# Minibinder design review: a TIGR03619 family oxidoreductase

The target is a TIGR03619 family F420-dependent LLM class oxidoreductase from Actinomycetota.

Target sequence: MNGLTFGLQLPVQAQSTLFAQPWERDAGPAEIAAVAQACDAHGFGYVAVCDHVAIPREHAPRMTTTWYDTVATLGWLAGITRRVKLLSHVYVVAYRHPLLTAKAFATLDALSGGRAVLGVGAGHLEGEFALLGVPFAERGRRTDEAVRAVRAKFADEWGGGDGGQRPRPVQPGGPPIWIGGSSPAAIDRAARLGDGWLPQGPPPEGTAAAVAALRARLAAAGRADAPFVVGGGMHVYVGVPHDGVPERAVTGEPEKIAALLRAEAELGVTHVQLSFPVRGHEELVDQIAAFAHEVMPLAGGGGEG

Starting binder: MNYEKMTIEELLKRMAKEFPVPTEYMFELYDIAKSDGDDPIESLEQFSELTGEQGSSFSGFLNILIKKLKEE

Computed backbone of the complex, before any changes:
Amino acid sequence: MNGLTFGLQLPVQAQSTLFAQPWERDAGPAEIAAVAQACDAHGFGYVAVCDHVAIPREHAPRMTTTWYDTVATLGWLAGITRRVKLLSHVYVVAYRHPLLTAKAFATLDALSGGRAVLGVGAGHLEGEFALLGVPFAERGRRTDEAVRAVRAKFADEWGGGDGGQRPRPVQPGGPPIWIGGSSPAAIDRAARLGDGWLPQGPPPEGTAAAVAALRARLAAAGRADAPFVVGGGMHVYVGVPHDGVPERAVTGEPEKIAALLRAEAELGVTHVQLSFPVRGHEELVDQIAAFAHEVMPLAGGGGEG
Amino acid sequence: MNYEKMTIEELLKRMAKEFPVPTEYMFELYDIAKSDGDDPIESLEQFSELTGEQGSSFSGFLNILIKKLKEE
Repeated sequence: MNGLTFGLQLPVQAQSTLFAQPWERDAGPAEIAAVAQACDAHGFGYVAVCDHVAIPREHAPRMTTTWYDTVATLGWLAGITRRVKLLSHVYVVAYRHPLLTAKAFATLDALSGGRAVLGVGAGHLEGEFALLGVPFAERGRRTDEAVRAVRAKFADEWGGGDGGQRPRPVQPGGPPIWIGGSSPAAIDRAARLGDGWLPQGPPPEGTAAAVAALRARLAAAGRADAPFVVGGGMHVYVGVPHDGVPERAVTGEPEKIAALLRAEAELGVTHVQLSFPVRGHEELVDQIAAFAHEVMPLAGGGGEG
Repeated sequence: MNYEKMTIEELLKRMAKEFPVPTEYMFELYDIAKSDGDDPIESLEQFSELTGEQGSSFSGFLNILIKKLKEE
């Protein structure tokens, strides 16, 4: 029985004032690289990059327009890391033709030696759909269709039609596809179409209920025994918190933090995305190292999934 | 910390302390909806989906707030 796998959504690559920390505004690719390489060196299972194509004007004051392209950024990260999985968290597959997604992630998988993971979301920014000429009301159906089309291309050069694609993914059956979202619809999609589930924000009914619903749907789909990634999240600060660490963060002694992580694992969580409230990228690198050295051994894992 | 047991006032204080920027924007969206004659709860639901999509734990607090507001 393996322990928990830990991941991190990379800072700087998305500059929404709704979640980016103040230090990120003055940072760039060098800081992204340092953090990704720290995760890679310290046994984190994945690093993750978001997806927005163009931010509608009405959202720009809060979201900003600075969002790095998902595939371009993951491709660059593939060349500067060796072990971490490269996760889109999450790629709005309905924004683009499924052939584009399949080509990009098969290529990423080939370039990275089998480290691509396609995290998928339906998208909730209606104005962005409008800019892209995609009907917002159809996003759920289009997401389902895109996942099926992408998986067919991952399985076979000619899957799903008359257009062939190479290179082939390195991972058997292609990059895993994890479905994001905390709603019942997202959990249902994960059970029907995914290899894993990534909550986006805390599930409304709590983690235990969400995991139970997921497992019930997997059983109904004949997939009760299939390997399946169950995502969770934790805001964490190892050691003595500075004044800017919010109350929602789990702080203090490594054993306290590890005990809470083990409790999540007992609920069925397999992968935990960590968020560290820090004042700069060097502090983030220090927190990554401290978590890896002091907490991971006590929590029963080091990133093997 | 059991946020579901908090009063609306206590929850709003906690949200403002821990998420000052999203909470400020939440109030702005609520006020705009009210002044326009729109449903402010629907505006909060849309905002919750947006922040959740970005991976923010703010969405969890907002969902609890929405639930409490609907019970009134």

None of these binders has been made or assayed, and all structures and binding effects are predictions.

## The binder's helices

Round 1 applies Lys17His+Asn63Met to helices 1 and 4 of the starting binder, which has no reliable placement on the target and hence no assignable contacts. The variant is predicted to bind less tightly than the start, which remains the incumbent. Its placement is also uncertain, leaving the loss unexplained.

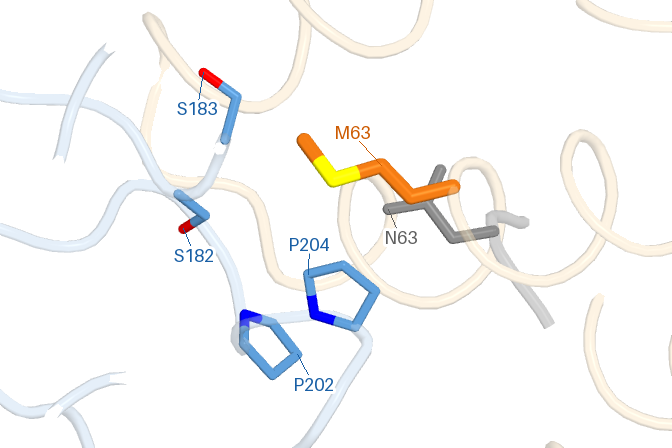
Asn63Met near target Ser182, Ser183, Pro202 and Pro204, with the old side chain gray, the new one orange and target residues blue. These views use one predicted model apiece and draw its polar contacts as dashes; the text goes by what most predictions agree on, which may be fewer bonds.

Round 2 tries Tyr25Phe in helix 2, again without known contacts. The mutation appears detrimental to predicted binding and is dropped. The pose stays unresolved, but the hydroxyl is the only thing removed, so it may contribute.

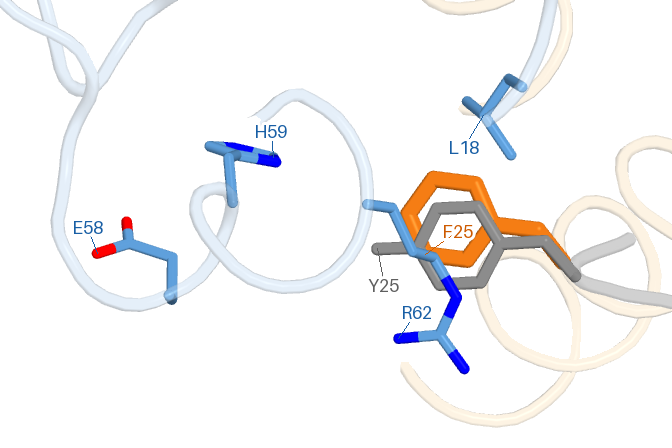
Tyr25Phe with target Leu18, Glu58, His59 and Arg62.

Round 3, Glu53Phe+Ser57Met, makes two polar positions in helices 3 and 4 hydrophobic; neither has an established partner. Predicted binding is reduced, tentatively, and the pair is discarded. No dependable pose emerges to show why.

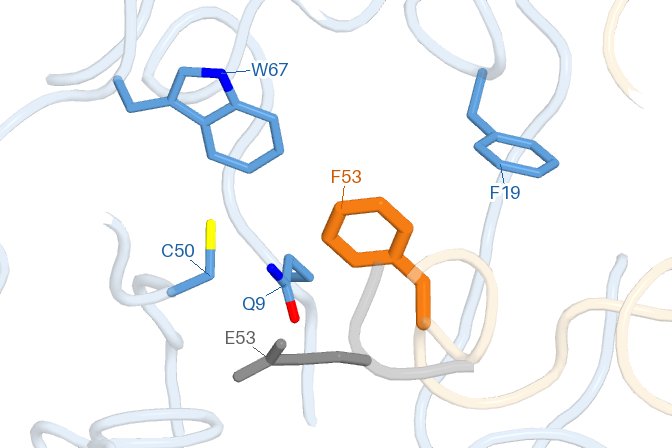
Glu53Phe with target Gln9, Phe19, Cys50 and Trp67, the old binder laid onto the new pose.

Round 4 brings Leu50Lys+Glu53Asp to helix 3, whose contacts are still undefined. The modelled grip is looser than before, so the start stays. With the docking unsettled, neither the added charge nor the shorter acid can be singled out.

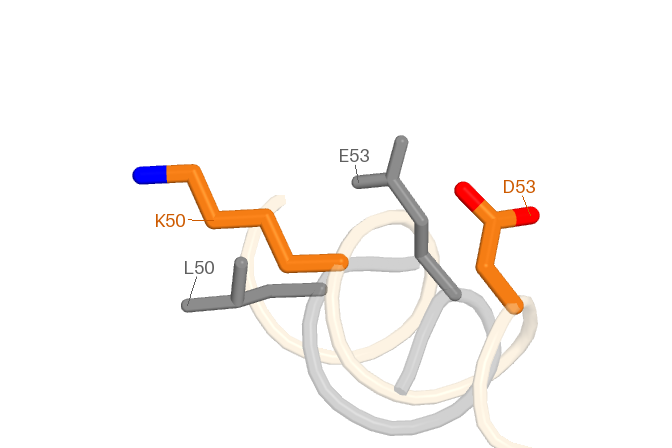
Leu50Lys+Glu53Asp, with the old binder laid onto the new pose and no target residue close enough to draw.

Round 5 tests Arg14Phe+Ser57Glu in helices 1 and 4 of the same unplaced binder. This variant is predicted to bind more tightly and becomes the incumbent. A credible pose appears, in which Glu57 forms a salt bridge with target Arg248 and Phe14 grazes it. Removing a positive charge and adding a negative one could both ease the approach to that arginine.

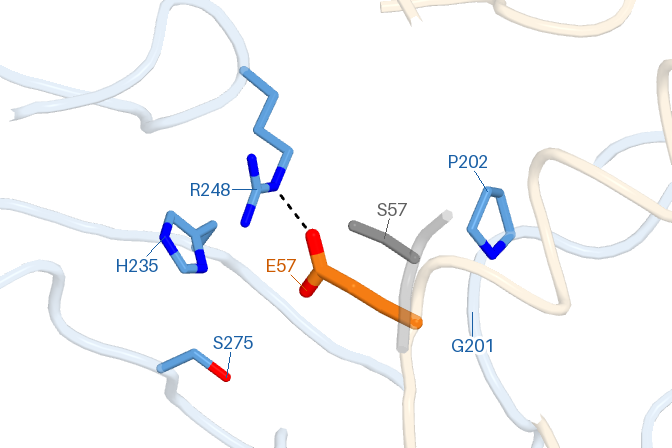
Ser57Glu with target Gly201, Pro202, His235, Arg248 and Ser275.

Round 6, Pro22Leu+Glu57Ser, changes a helix 2 proline lying against target Leu18 and reverts the glutamate paired with target Arg248. The combination appears beneficial to predicted binding and is carried forward. Leu22 keeps the Leu18 contact, while Ser57 hydrogen-bonds to target His235. Helix 3 shifts its partners: binder Gln46, Leu50 and Gln54 now engage target Phe136, His124 and His52, respectively. Leucine may steady helix 2, though its effect is not isolated, and the Glu57 salt bridge looks dispensable.

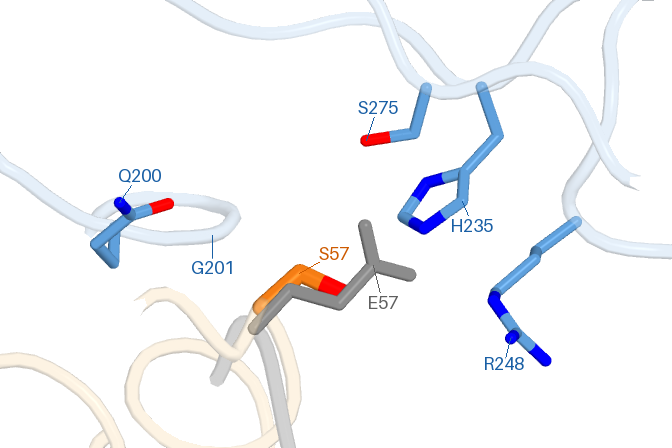
Glu57Ser with target Gln200, Gly201, His235 and Arg248.

## The target loops around Gln200 and His124

Round 7 introduces Gly55Ser+Ser59Tyr. Loop residue Gly55 skims target Gln9 and Gln200, and helix 4's Ser59 also brushes Gln200. Predicted binding is sharply reduced, and the pair is rejected. Ser55 makes only faint contacts, while Tyr59 presses against target Ser182 and Gly201. Binder Tyr3, Gln46 and Leu50 lose their respective contacts with target Pro202, Phe136 and His124, suggesting that the added bulk unseats the binder.

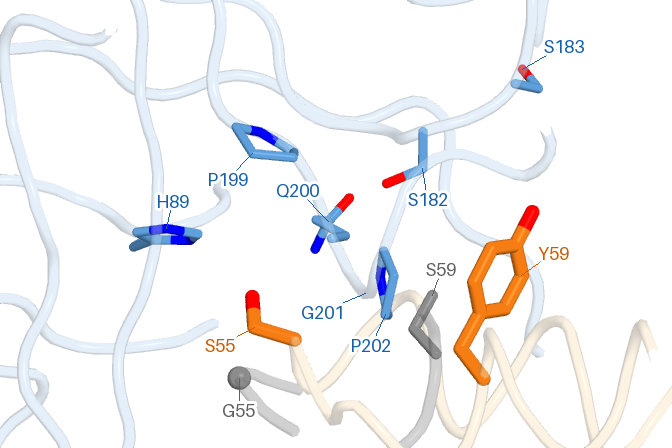
Gly55Ser+Ser59Tyr with target His89, Ser182, Ser183, Gln200 and Gly201.

Round 8, Glu49Asp+Glu53Asp, shortens two helix 3 acids. Glu49 touches target His124 and hydrogen-bonds to the Ser183 backbone. Glu53 rests on target Val90 and hydrogen-bonds to the Gly123 and His124 backbone and the His124 side chain. The modelled grip is far looser, and both glutamates stay. Asp49 bonds to His124 but loses Ser183; Asp53 keeps Val90 and Gly123 but loses His124. Charge is unchanged, so reach is the likely problem.

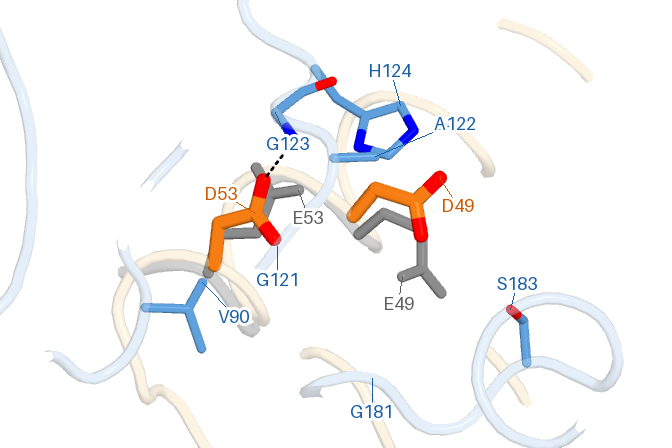
Glu49Asp+Glu53Asp with target Val90, Gly123, His124, Gly181 and Ser183.

## The binder's N-terminus and helices 2 and 3

Round 9 makes Glu4Gln in the N-terminal loop, where glutamate only just reaches target Pro204 and Gly206. Taken alone, the mutation is predicted to tighten binding, and it joins the incumbent. Gln4 lies against target Pro204 and hydrogen-bonds to the Pro203 backbone. The likely reason is that an amide can donate a hydrogen bond to a backbone carbonyl, which a charged carboxylate cannot.

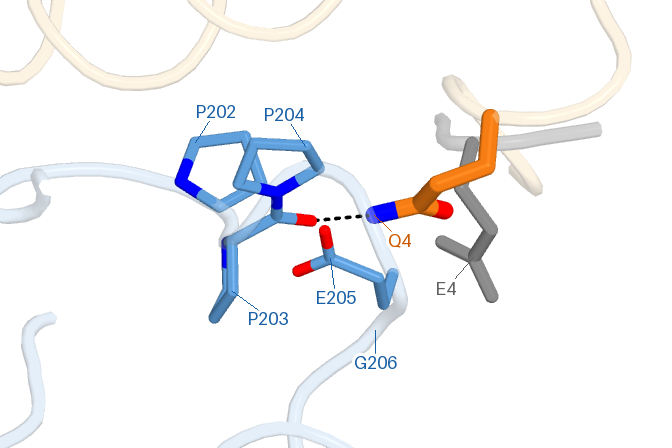
Glu4Gln beside the target loop from Pro202 to Gly206.

Round 10 is Val21Glu+Gln46Ile. Val21 in helix 2 touches target Leu18, and Gln46 in helix 3 touches target Phe136. The pair appears beneficial to modelled binding and is kept. Glu21 retains Leu18, Ile46 spans target His124 and Phe136, and binder Tyr25 gains contact with target His59. A branched hydrocarbon plausibly suits the rings facing position 46, but the two mutations cannot be credited separately.

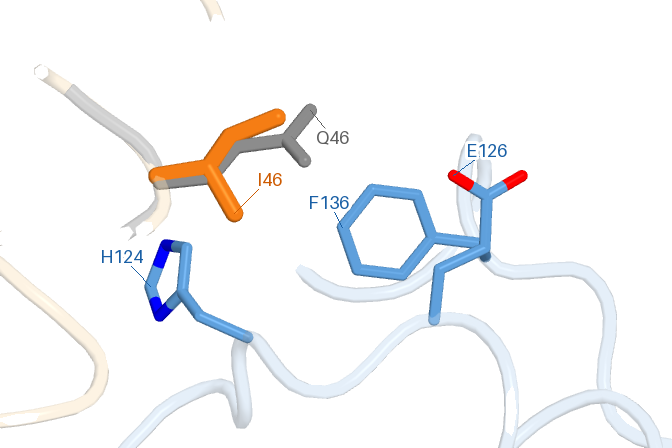
Gln46Ile with target His124, Glu126 and Phe136.

## Helix 4 and the target's proline loop

Round 11 applies Phe61Leu+Ile64Phe to helix 4. Both original residues cover target Pro202, and Ile64 also reaches Pro204. Predicted binding is greatly reduced, so the incumbent stands. The variant no longer docks convincingly. Aromatic rings stack well on proline, and moving the ring one helical turn may spoil that fit, although both positions stay hydrophobic.

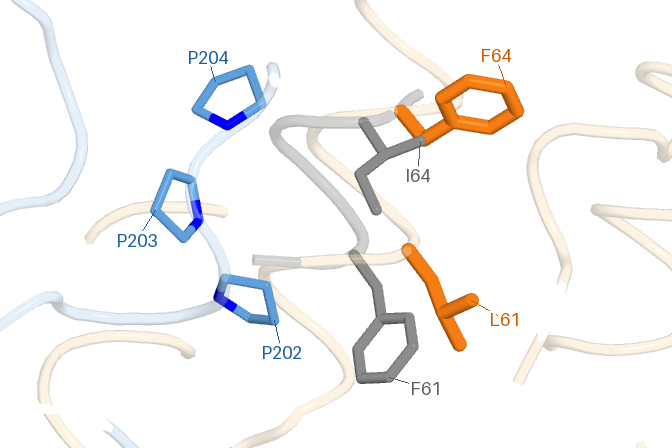
Phe61Leu+Ile64Phe with target Pro202, Pro203 and Pro204.

Round 12 tests Phe19Met+Ser57Tyr. The binder's loop residue Phe19 leans on target Arg248, and Ser57 hydrogen-bonds to target His235. The modelled grip is about as tight as before, and the variant is not adopted. Met19 keeps the Arg248 contact. Tyr57 touches target Gly201, Pro202 and His235 and hydrogen-bonds to the Gly233 backbone. There seems to be room for a ring here, with the new contacts perhaps only offsetting what is lost.

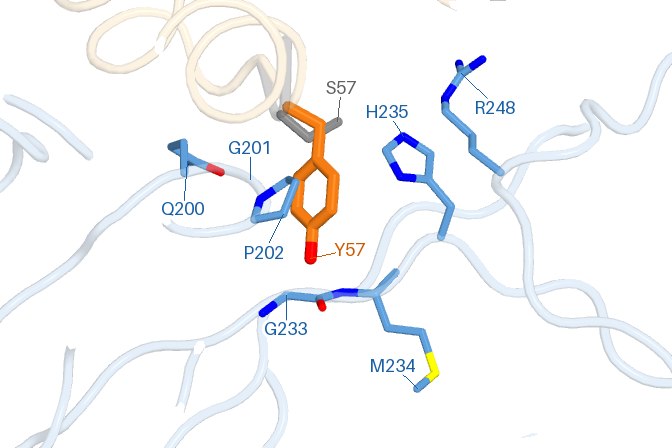
Ser57Tyr with target Gly201, Pro202, Gly233 and His235.

Round 13, Ser57Gly+Lys67Arg, removes the hydroxyl bonded to target His235 and replaces a helix 4 lysine resting on target Pro204. The variant is expected to bind far less tightly and is discarded. Arg67 gains a salt bridge with target Glu205 and a hydrogen bond to the Pro204 backbone. However, Gly57 loses His235, binder Met1 and Phe14 leave target Glu247, and binder Glu21 leaves target Leu18. Glycine may loosen the helix, or arginine may pull it out of position.

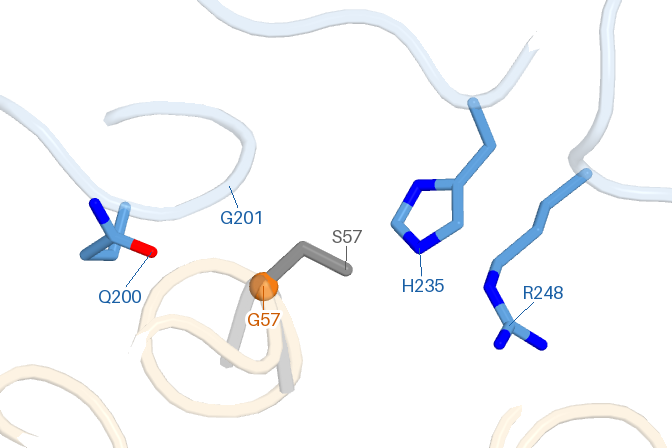
Ser57Gly with target Gln200, Gly201, His235 and Arg248.

## Helix 3 and its neighbours

Round 14, Ile46Val, trims the side chain lying against target His124 and Phe136. It appears inconsequential for predicted binding, and isoleucine stays. Val46 holds His124 but no longer reaches Phe136, which suggests that this second contact adds little.

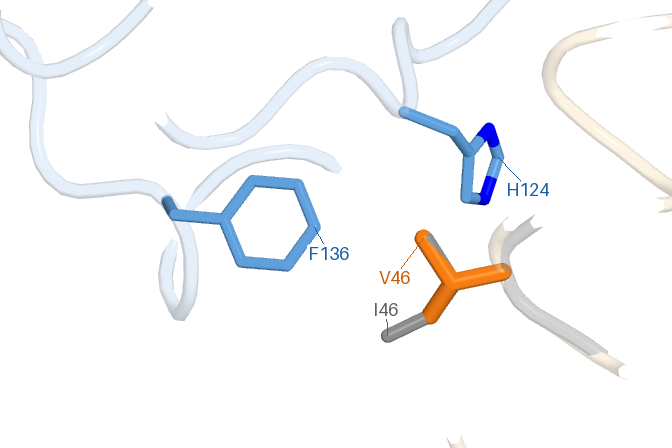
Ile46Val with target His124 and Phe136.

Round 15 combines Glu24Asn+Gln54Ile. Glu24 in helix 2 forms a salt bridge with target Arg62. Gln54 in helix 3 sits against target Phe19, His52 and Trp67, hydrogen-bonding to His52. Predicted binding is reduced, tentatively, and neither mutation is kept. Asn24 scarcely reaches Arg62; Ile54 retains Phe19 and Trp67 and makes a main-chain bond to target Gln9, but loses His52. Losing either the salt bridge or the histidine bond could explain the decline.

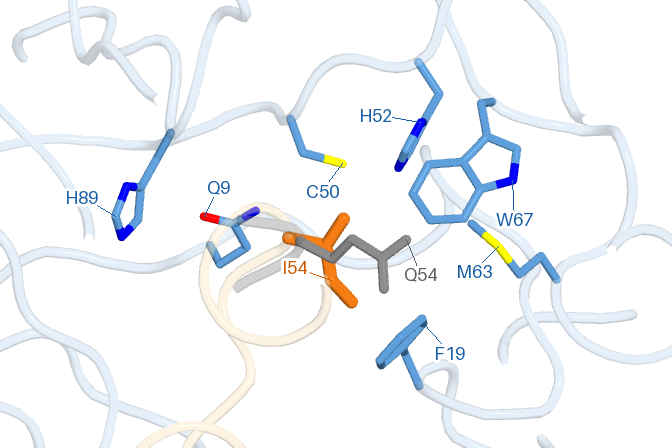
Gln54Ile with target Gln9, Phe19, His52 and Trp67.

## The target's arginines, Leu18 and prolines

Round 16, Phe19Asn+Glu24Leu, alters the binder ring against target Arg248 and the acid paired with target Arg62. The modelled grip is far looser, and the pair is rejected. No trustworthy pose remains. Asparagine offers less nonpolar surface than phenylalanine or methionine, and leucine cannot form a salt bridge, so the binder probably loses its hold on both arginines.

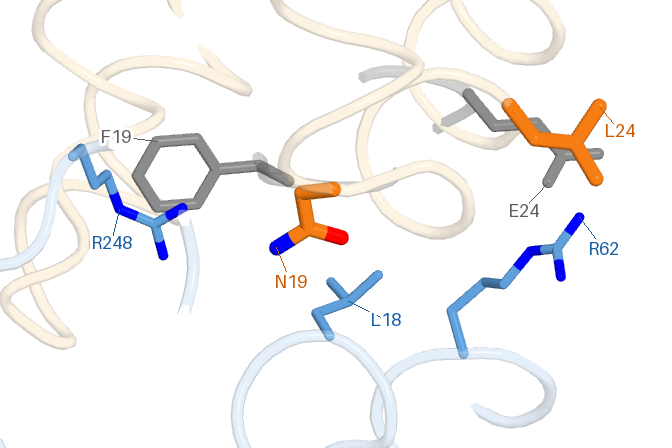
Phe19Asn+Glu24Leu with target Leu18, Arg62 and Arg248.

Round 17 tries Leu22Glu+Ile64Phe, where Leu22 touches target Leu18 and Ile64 covers target Pro202 and Pro204. The variant is predicted to bind much less tightly and is dropped. Glu22 still meets Leu18, and Phe64 adds target Pro203. Yet binder Gln4 shifts its hydrogen bond from Pro203 to Pro204, and binder Met1 and Phe14 lose target Glu247. The larger ring may disturb the fit, consistent with round 11, or a charge at 22 may suit its hydrophobic partner poorly.

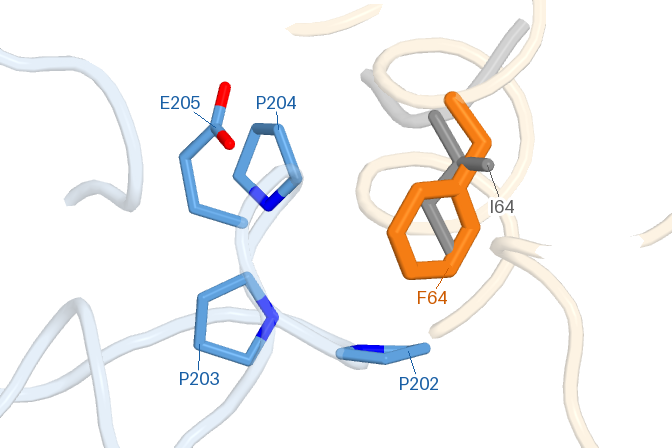
Ile64Phe with target Pro202, Pro203, Pro204 and Glu205.

## What the target wants

The best design overall comes from round 10 and carries Glu4Gln+Arg14Phe+Val21Glu+Pro22Leu+Gln46Ile. It has a confidently modelled interface and is predicted to bind far better than the start.

Final binder: MNYQKMTIEELLKFMAKEFPELTEYMFELYDIAKSDGDDPIESLEIFSELTGEQGSSFSGFLNILIKKLKEE

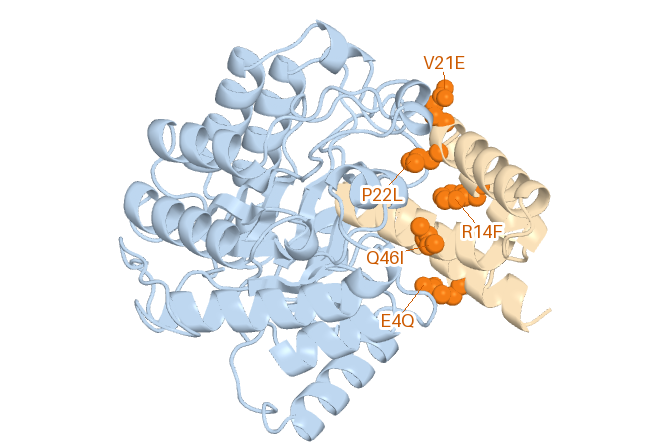
The final complex, with the target pale blue, the binder pale orange and side chains that differ from the start as orange spheres.

In binder helix 3, the predictions favor full-length glutamates at 49 and 53 to reach the target's Ser182–Ser183 and Gly123–His124 backbone. They also favor Gln54 for target His52 and a branched hydrophobe at 46, isoleucine or valine, against target His124.

Along the target's Pro202–Pro204 loop, they favor binder Phe61 and Ile64, plus an amide at position 4, the only gain traced to a single mutation. Serine or tyrosine appears acceptable at 57, facing target His235.

Target Arg248 suits nonpolar binder residues at 14 and 19, alongside a salt bridge from binder Glu18. Target Arg62 pairs with binder Glu24 and Glu28, and target Leu18 meets binder Leu22. Binder Tyr25 hydrogen-bonds to target His59, a possible reason to keep its hydroxyl.

The predictions argue against shortening the helix 3 acids, enlarging 55 and 59 together, or removing the acid at 24. They also disfavor variants with asparagine at 19, glutamate at 22, glycine at 57 or phenylalanine at 64. Each of these warnings rests on paired mutations, so the individual costs remain uncertain.